Mutating a nanobody against DOPA 4,5-dioxygenase

The target is DOPA 4,5-dioxygenase from Novosphingobium.

Target sequence: MSLFRDYHAHVYFDPHEAGEAERLCLSMRDALGVAMGRVHSRPVGPHPRGSCQMTIPADRLSEALPWMMVHRGNFTVFCHGNSGNDLADHTAHVMWLGDSERLNLDQFRPN

Starting nanobody, numbered sequentially along the chain: DVQLQASGGGSVQAGGSLRLSCVASQNIASFLGMGWYRQVPGSQRERVALIVLQVIMYAGSVEGRFTISRDNAKNSIYLQMNNLKPEDSAVYYCRAFDFKAYWGQGTQVTVSS

Predicted structure:
Amino acid sequence: MSLFRDYHAHVYFDPHEAGEAERLCLSMRDALGVAMGRVHSRPVGPHPRGSCQMTIPADRLSEALPWMMVHRGNFTVFCHGNSGNDLADHTAHVMWLGDSERLNLDQFRPN
Amino acid sequence: DVQLQASGGGSVQAGGSLRLSCVASQNIASFLGMGWYRQVPGSQRERVALIVLQVIMYAGSVEGRFTISRDNAKNSIYLQMNNLKPEDSAVYYCRAFDFKAYWGQGTQVTVSS
């Protein structure tokens, strides 16, 4: 029984890196068959920089994690599980490839 | 540039065994992962067995019956398929991936009841 339905991996990049980040994500999609989101050149949601989301089915993490470790280069990748609890998923259920960064969590806190 | 040659398919009665082989055109130690997938007409390819680095994984439907192995000296991976069932009938493909994925030509496995 899996706690997480799936995982998100967000590749973070600065504006001048957007092309390389997109190529990394496209290669991950093509190599592993995982879904690729839009390339956001500016911060959206909780993310501190430009980002591109990869959606990794729960049974594909064992392929995706080694792939990212070997191929991410200098890109920071924020990976988290999706449990249905958005705040926990962005605080406790997280893994950082590279240095961690500060997220904007205001959208996940109760009013 | 990377070529994978799969072989060893054929017809067998239920309960029988087959061994699939996949030979790569270059050193398989350079791949992040290699494995076997299968496809029946009208369905998506499904993962059967996969080696990623040193970790081996199987589909639940074949666990205990199928064994994947790797021989780096022969640039090959194998799939030993025991106690075959009619539902194992499919085209079997080998796959290797690193930054990109490469697929072999399929080899047909047909299991008659």
């Amino acid at each position: 029984m899996s706690l997480f339905r799936d995982y998100h991996a967000h590749v973070y990049f600065d504006p001048h890196e957007a092309g390389e980040a997109e190529r990394l994500c496209l290669s991950m999609r093509d190599a592993l068959g995982v879904a690729m989101g839009r390339v956001h050149s500016r911060p959206v949601g909780p993310h501190p920089r430009g980002s591109c989301q990869m959606t990794i089915p729960a049974d594909r993490l064992s392929e995706a994690l080694p792939w990212m470790m070997v191929h991410r280069g200098n890109f920071t990748v924020f990976c988290h599980g999706n449990s249905g609890n958005d705040l926990a998923d962005h605080t406790a259920h997280v893994m950082w490839l590279g240095d961690s960064e500060r997220l904007n969590l205001d959208q996940f806190r109760p009013n | 540039d990377v070529q994978l040659q799969a072989s060893g398919g054929g017809s067998v009665q239920a309960g029988g065994s087959l061994r699939l082989s996949c030979v790569a055109s270059q050193n398989i130690a350079s791949f992040l992962g290699m494995g076997w997938y299968r496809q029946v007409p009208g369905s998506q390819r499904e993962r059967v067995a996969l080696i990623v680095l040193q970790v081996i994984m199987y589909a639940g439907s074949v666990e205990g019956r199928f064994t994947i192995s790797r021989d780096n000296a022969k640039n090959s991976i194998y799939l030993q398929m025991n106690n075959l069932k009619p539902e194992d009938s499919a085209v079997y493909y080998c796959r290797a991936f690193d930054f990109k994925a490469y697929w072999g030509q399929g080899t047909q496995v047909t299991v008659s009841s």

Every structure and every shift in binding described here is a computed prediction, and none has been checked by measurement.

Round 1. The binder is changed by mutating leucine 53 to tyrosine and alanine 101 to isoleucine. What follows for predicted binding is severe impairment. In the starting design, our baseline, Leu53 in CDR2 rests on the target's Pro66 and Ala101 in CDR3 rests on its Ala31. The variant cannot be placed reliably on the target. Both replacements are bulkier, so crowding is plausible, but either could be responsible.

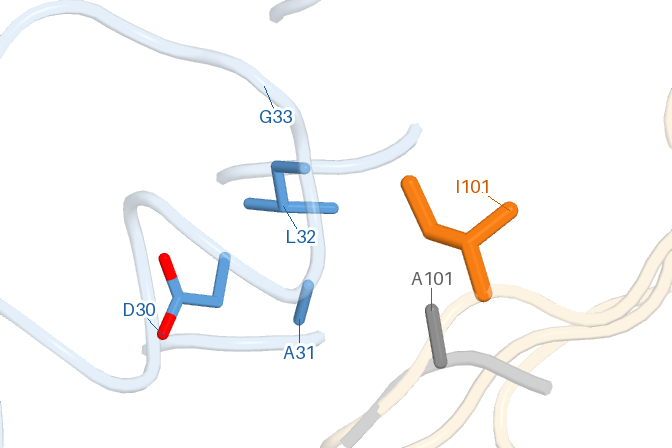
Alanine 101 to isoleucine near target Asp30, Ala31, Leu32 and Gly33, with the old side chain gray, the new one orange and the target's residues blue. These views use one predicted model apiece and draw its polar contacts as dashes; some don't hold up in repeat predictions, and the text doesn't count them.

Round 2. Against the target, the variant with leucine 50 to valine and aspartate 98 to tyrosine is predicted to perform far worse than the baseline. Leu50 in CDR2 lies against the target's Glu63, while Asp98 in CDR3 hydrogen bonds to His71 and makes a backbone hydrogen bond with Trp67. No dependable complex emerges. Valine shortens the reach toward Glu63 and tyrosine swaps a small carboxylate for a large ring, and the two effects cannot be separated.

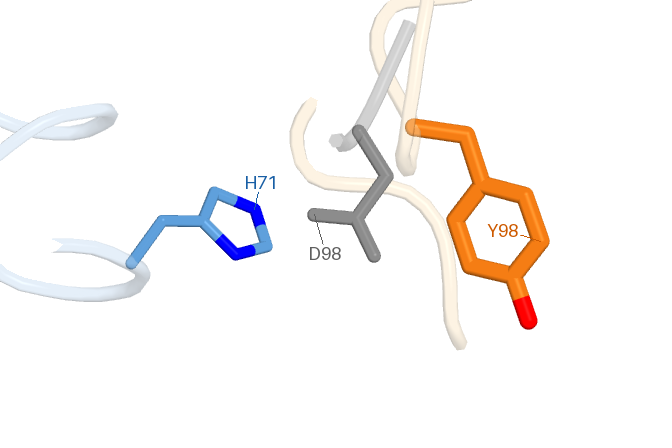
Aspartate 98 to tyrosine beside target His71, overlaid on the earlier design's pose.

Round 3. Our calculations indicate that leucine 32 to alanine strongly disfavors complex formation. The binder's Leu32, in CDR1, sits against Pro66 and Trp67 on a target helix, and with alanine the binding mode becomes uncertain. Since this mutation is made alone, we can infer that a methyl group is too little to cover that nonpolar patch.

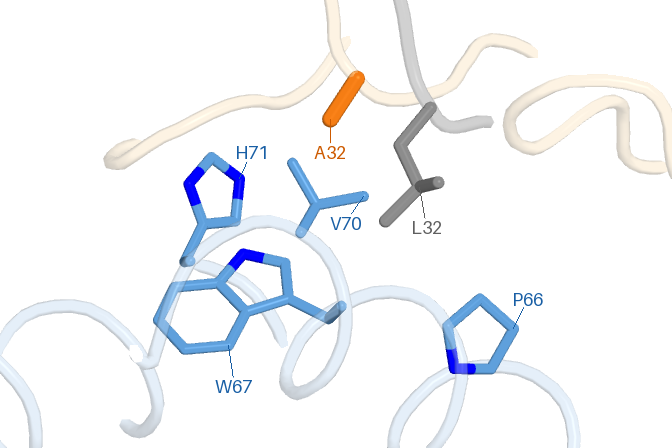
Leucine 32 to alanine with target Pro66, Trp67, Val70 and His71.

Round 4. The binder is altered by leucine 53 to tyrosine and aspartate 98 to alanine. Its modelled grip on the target is thereby greatly loosened, and no trustworthy arrangement is found. Alanine cannot offer the target's His71 a side-chain hydrogen bond, and tyrosine puts a larger, more polar group where leucine meets Pro66. Tyr53 now appears in two poor variants, though always with another suspect.

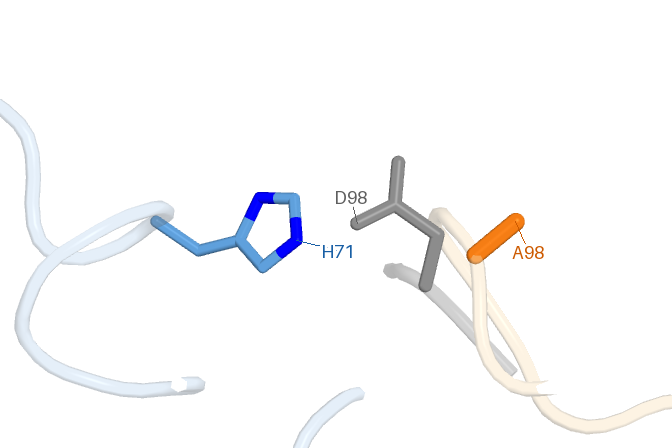
Aspartate 98 to alanine beside target His71, superimposed on the earlier pose.

Round 5. Predicted engagement of the target by the aspartate 98 to glutamate variant wanes sharply. Glutamate keeps the charge and adds just one methylene, yet the model no longer settles on a convincing complex. The likely lesson is that negative charge is not enough here. Aspartate seems to have the length and geometry to meet the target's His71 while the backbone bonds to Trp67.

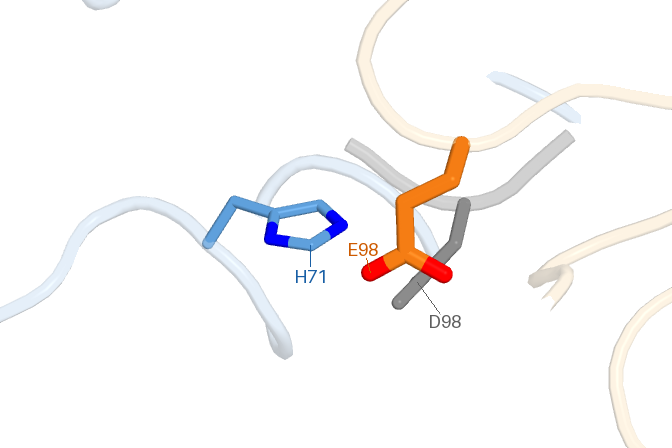
Aspartate 98 to glutamate next to target His71.

Round 6. Incorporating arginine 95 to methionine is expected to reduce affinity greatly. Arg95 in CDR3 forms a salt bridge with the target's Glu63 and a hydrogen bond to the backbone of Ala31. Methionine is long but lacks both the charge and the donor groups, and the variant's position is unresolved. Those polar links apparently outweigh any repulsion between Arg95 and the target's nearby Arg60.

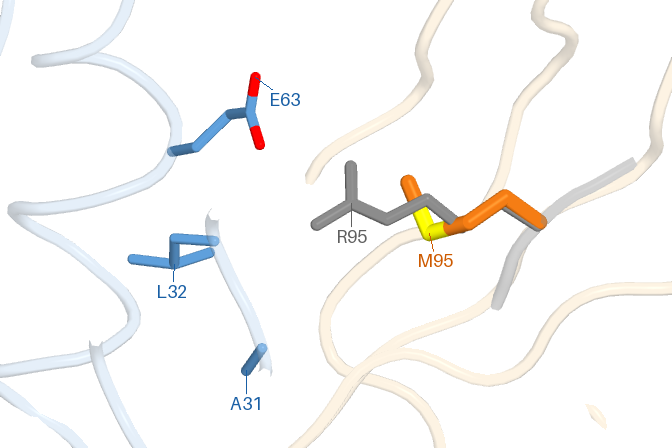
Arginine 95 to methionine with target Ala31, Leu32 and Glu63, shown on the earlier pose.

Round 7. The binder is changed by leucine 53 to isoleucine and phenylalanine 99 to tyrosine. The predicted result is impaired binding, by a clear but smaller margin than in the preceding rounds. Phe99 in CDR3 lies against the target's Ser27, Trp67 and His71, and its backbone hydrogen bonds to His71. The variant has no reliable placement. An added hydroxyl may fit poorly there, although the altered branching beside Pro66 could also contribute.

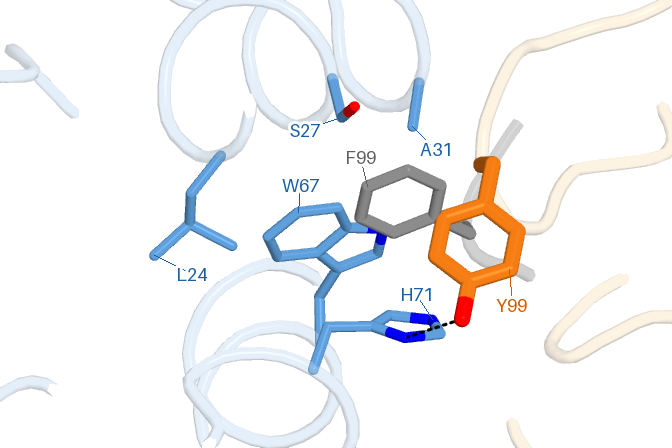
Phenylalanine 99 to tyrosine among target Leu24, Ser27, Ala31, Trp67 and His71.

Round 8. The variant with aspartate 98 to threonine and phenylalanine 99 to valine is computed to perform far worse than the baseline. Both residues that hold CDR3 against the target's His71 are replaced, and the calculation yields no credible complex. Consecutive beta-branched residues could restrict the loop's shape, but round 5 suggests that losing Asp98 may be explanation enough.

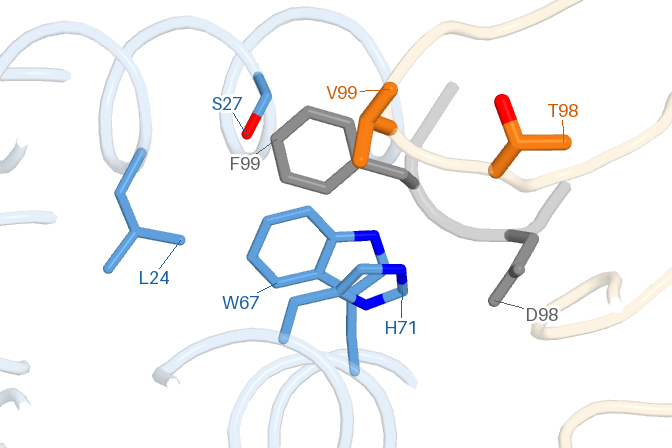
Phenylalanine 99 to valine and aspartate 98 to threonine near target Leu24, Ser27, Trp67 and His71.

Round 9. The calculations indicate that methionine 57 to glutamate favors complex formation, and this variant becomes the baseline. Met57 in CDR2 simply leans on the target's Ser62, whereas Glu57 hydrogen bonds to it. A carboxylate is a natural partner for a serine hydroxyl, which probably explains the gain. The binder's Leu32 also shifts its contact from Pro66 to Val70.

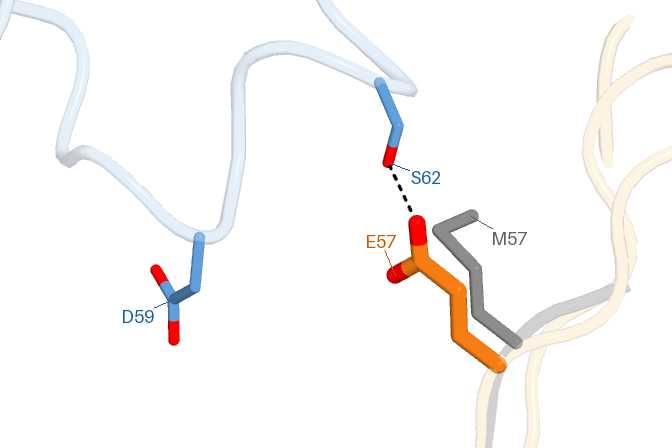
Methionine 57 to glutamate with target Asp59 and Ser62.

Round 10. The binder is altered by aspartate 98 to glutamate and phenylalanine 99 to leucine. Its predicted grip is loosened drastically, and the contacts with the target's Trp67 and His71 can no longer be assigned with confidence. Glu98 is already very damaging on its own in round 5, so this pairing says little about leucine at 99.

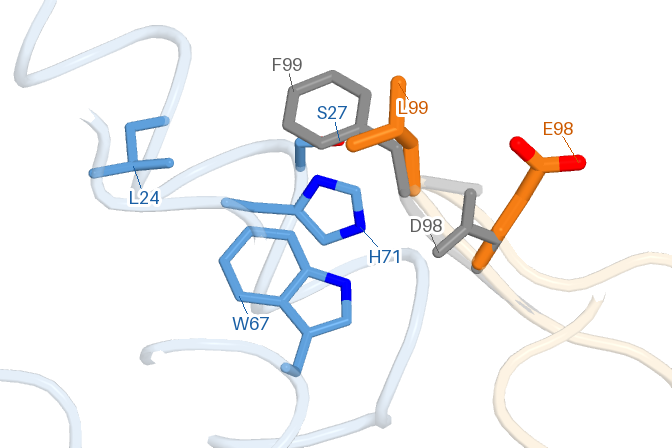
Phenylalanine 99 to leucine and aspartate 98 to glutamate near target Leu24, Ser27, Trp67 and His71, overlaid on the earlier pose.

Round 11. With isoleucine 28 to valine and phenylalanine 99 to leucine, modelled engagement of the target intensifies, and both mutations join Glu57 in the baseline. Position 28 in CDR1 makes no lasting contact either way. Leu99 still touches the target's His71 but leaves Trp67, and its backbone now hydrogen bonds to Ser27 in place of His71. The binder's Leu32 returns from Val70 to Pro66, while Leu53 loses its Pro66 contact. A smaller side chain at 99 may let CDR3 seat differently, though an indirect benefit from Val28 cannot be excluded.

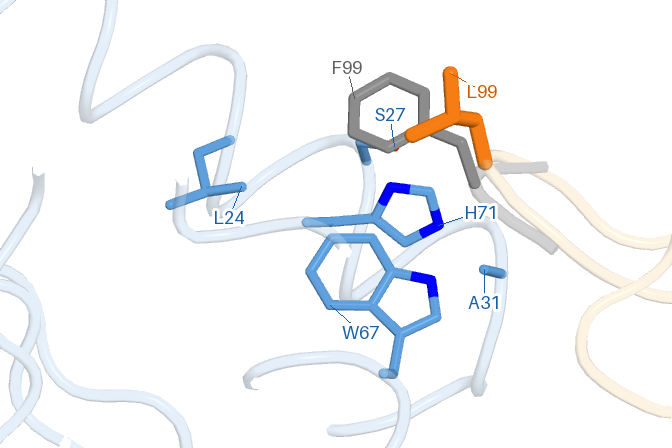
Phenylalanine 99 to leucine among target Leu24, Ser27, Ala31, Trp67 and His71.

Round 12. Incorporating lysine 100 to phenylalanine is predicted to reduce affinity substantially. Lys100 in CDR3 only grazes the target's Asp30 and Ala31, and Phe100 just brushes Ala31. Next door, Leu99 gains contact with Trp67 but loses its backbone hydrogen bond to Ser27. The lysine may help to position the loop or offer a favorable charge near Asp30, so a slight contact need not mean a dispensable residue.

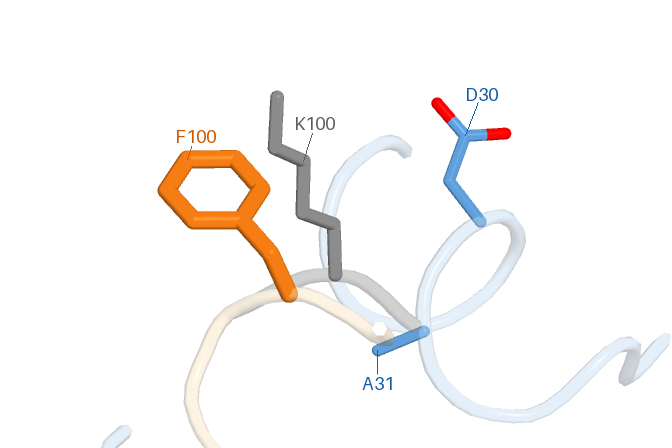
Lysine 100 to phenylalanine beside target Asp30 and Ala31.

Round 13. The binder is changed by leucine 99 to proline. What follows is a major impairment of predicted binding, with no well-defined complex. Proline has no backbone NH to donate and restricts the shape of the chain. That likely suits it poorly to a position that bonds to the target's Ser27 through its backbone and reaches His71 with its side chain.

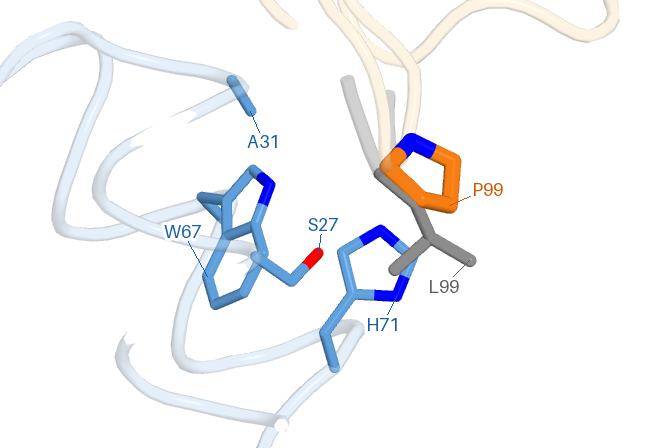
Leucine 99 to proline with target Ser27, Ala31, Trp67 and His71, superimposed on the earlier pose.

Round 14. The variant with valine 52 to isoleucine and lysine 100 to valine is predicted to perform far worse than the baseline. In CDR2, Ile52 keeps valine's contacts with the target's Glu63 and Pro66 and adds Ser62, while Val100 merely skims Ala31. Leu99 now presses against Ser27 and Trp67 but again loses its backbone bond to Ser27. The echo of round 12 points toward the missing lysine, without clearing Ile52.

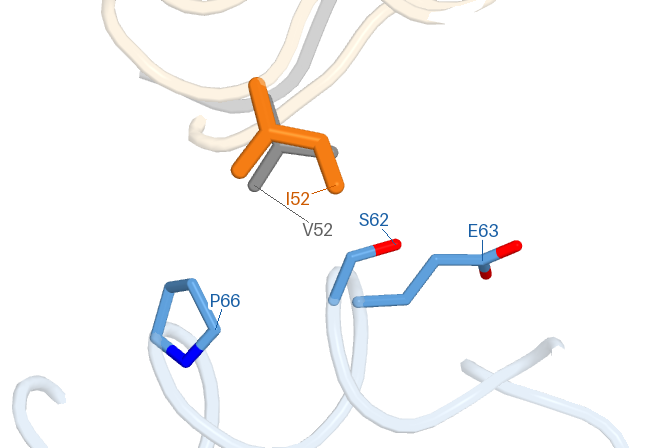
Valine 52 to isoleucine with target Ser62, Glu63 and Pro66.

Round 15. Our calculations indicate that glutamine 54 to aspartate together with valine 55 to leucine favors complex formation, and both are carried into the baseline. Neither CDR2 position touches the target consistently, before or after. The binder's Leu32 does add Val70 to its contacts with Pro66 and Trp67. An indirect effect on loop shape is conceivable, but the contacts do not really explain the gain or show which mutation matters.

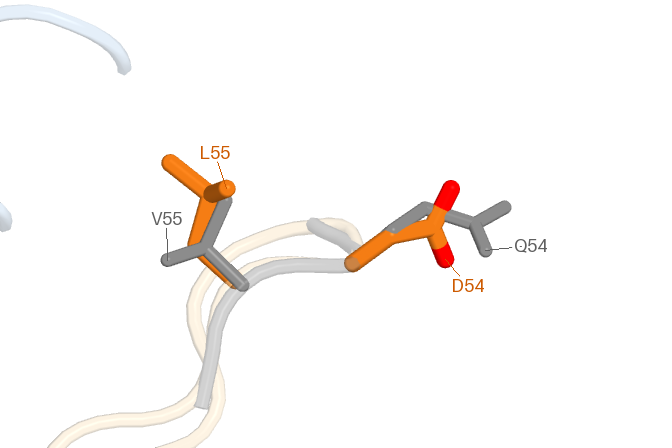
Glutamine 54 to aspartate and valine 55 to leucine, with no target residue close enough to draw.

Round 16. The binder is altered by valine 52 to arginine and lysine 100 to tryptophan. Its computed grip is much looser, and its orientation on the target is left in doubt. Arginine could in principle pair with the target's Glu63, but it may be too large for the space valine fills beside Pro66. Replacing Lys100 is already suspect, so the blame stays undivided.

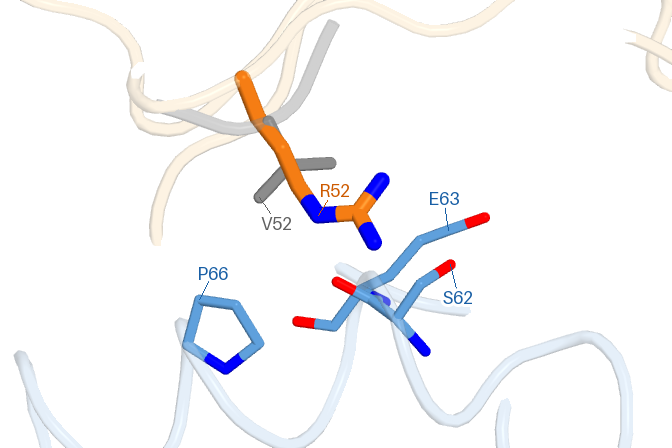
Valine 52 to arginine with target Ser62, Glu63 and Pro66, shown on the earlier pose.

Round 17. With leucine 32 to isoleucine and leucine 53 to isoleucine, predicted engagement persists essentially unchanged, and the baseline keeps its leucines. Ile32 holds on to the target's Trp67 and Val70 and trades Pro66 for His71. Leu53, which is back against Pro66 in this baseline, gives way to an isoleucine that only brushes Pro66 and Val70. Lys100 also settles against Asp30. This patch seems to accept aliphatic side chains of similar size, which makes Tyr99 the likelier problem in round 7.

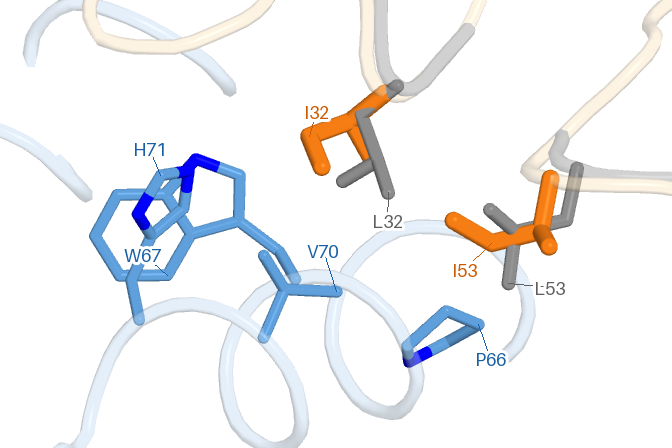
Leucine 32 to isoleucine and leucine 53 to isoleucine with target Pro66, Trp67, Val70 and His71.

Round 18. Incorporating valine 52 to aspartate and leucine 99 to methionine is expected to reduce affinity steeply. The model offers no firm placement, but aspartate would bring a negative charge up to the target's Glu63 and nonpolar Pro66, which looks unfavorable. Methionine is a milder swap beside Ser27 and His71, and its own effect is unknown.

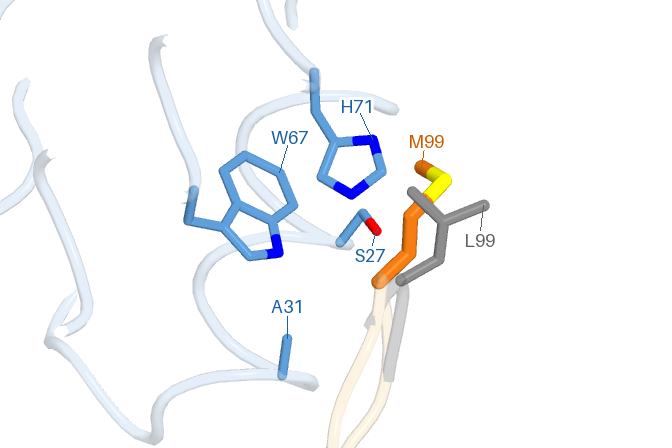
Leucine 99 to methionine with target Ser27, Ala31, Trp67 and His71, overlaid on the earlier pose.

Round 19. The binder is changed by aspartate 98 to tryptophan and leucine 99 to tyrosine. Predicted binding is heavily impaired, and no believable complex is obtained. Two large rings replace the residues that hydrogen bond to the target's Ser27, Trp67 and His71. Crowding and loss of the carboxylate are both plausible causes, in line with earlier variants lacking Asp98 or carrying Tyr99.

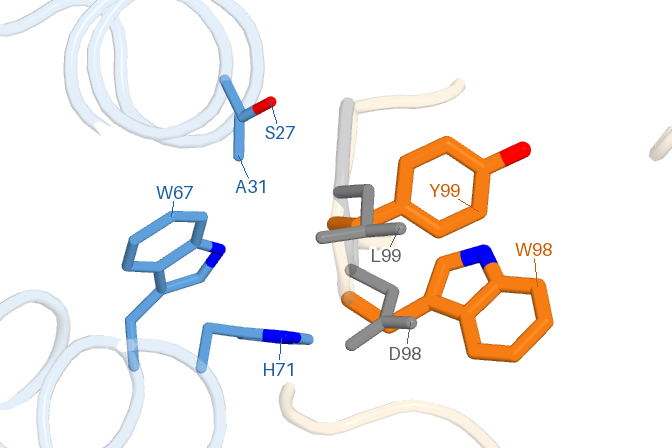
Leucine 99 to tyrosine and aspartate 98 to tryptophan near target Ser27, Ala31, Trp67 and His71.

The best design overall is the one from round 15, which carries Val28, Asp54, Leu55, Glu57 and Leu99. It is predicted to bind far better than the starting nanobody, and its interface is modelled with confidence.

Final sequence: DVQLQASGGGSVQAGGSLRLSCVASQNVASFLGMGWYRQVPGSQRERVALIVLDLIEYAGSVEGRFTISRDNAKNSIYLQMNNLKPEDSAVYYCRAFDLKAYWGQGTQVTVSS

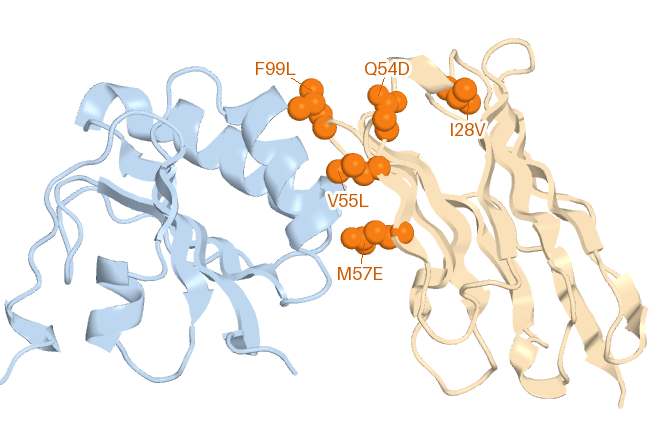
The whole final complex, with the target pale blue, the binder pale orange and side chains that differ from the start as orange spheres.

So what does this target want? The predictions favor a binder that covers the helical patch of Pro66, Trp67 and Val70 with nonpolar side chains and makes precise polar contacts around it. On the binder, that means leucine or isoleucine at 32 and 53, with Leu50 and Val52 against the target's Glu63. Phe97, never mutated here, lies against the target's Leu32, Glu63 and Trp67, and the small Ala101 meets its Ala31.

For the polar contacts, the predictions favor Arg95 paired with the target's Glu63, Asp98 at His71 and Glu57 at Ser62. The framework's Arg47, also untested, bridges to Glu63 and bonds to the backbone of Asp59. Leucine at 99, bonded through its backbone to Ser27, is favored alongside Val28, and Lys100 is worth keeping. Asp54 and Leu55 help as a pair without steady contact.

The clearest things to avoid, each predicted to be costly on its own, are alanine at 32, methionine at 95, even glutamate at 98, proline at 99 and phenylalanine at 100. Charged residues at 52, tyrosine at 53 or 99 and extra bulk at 101 also look unpromising, though that evidence comes only from paired mutations.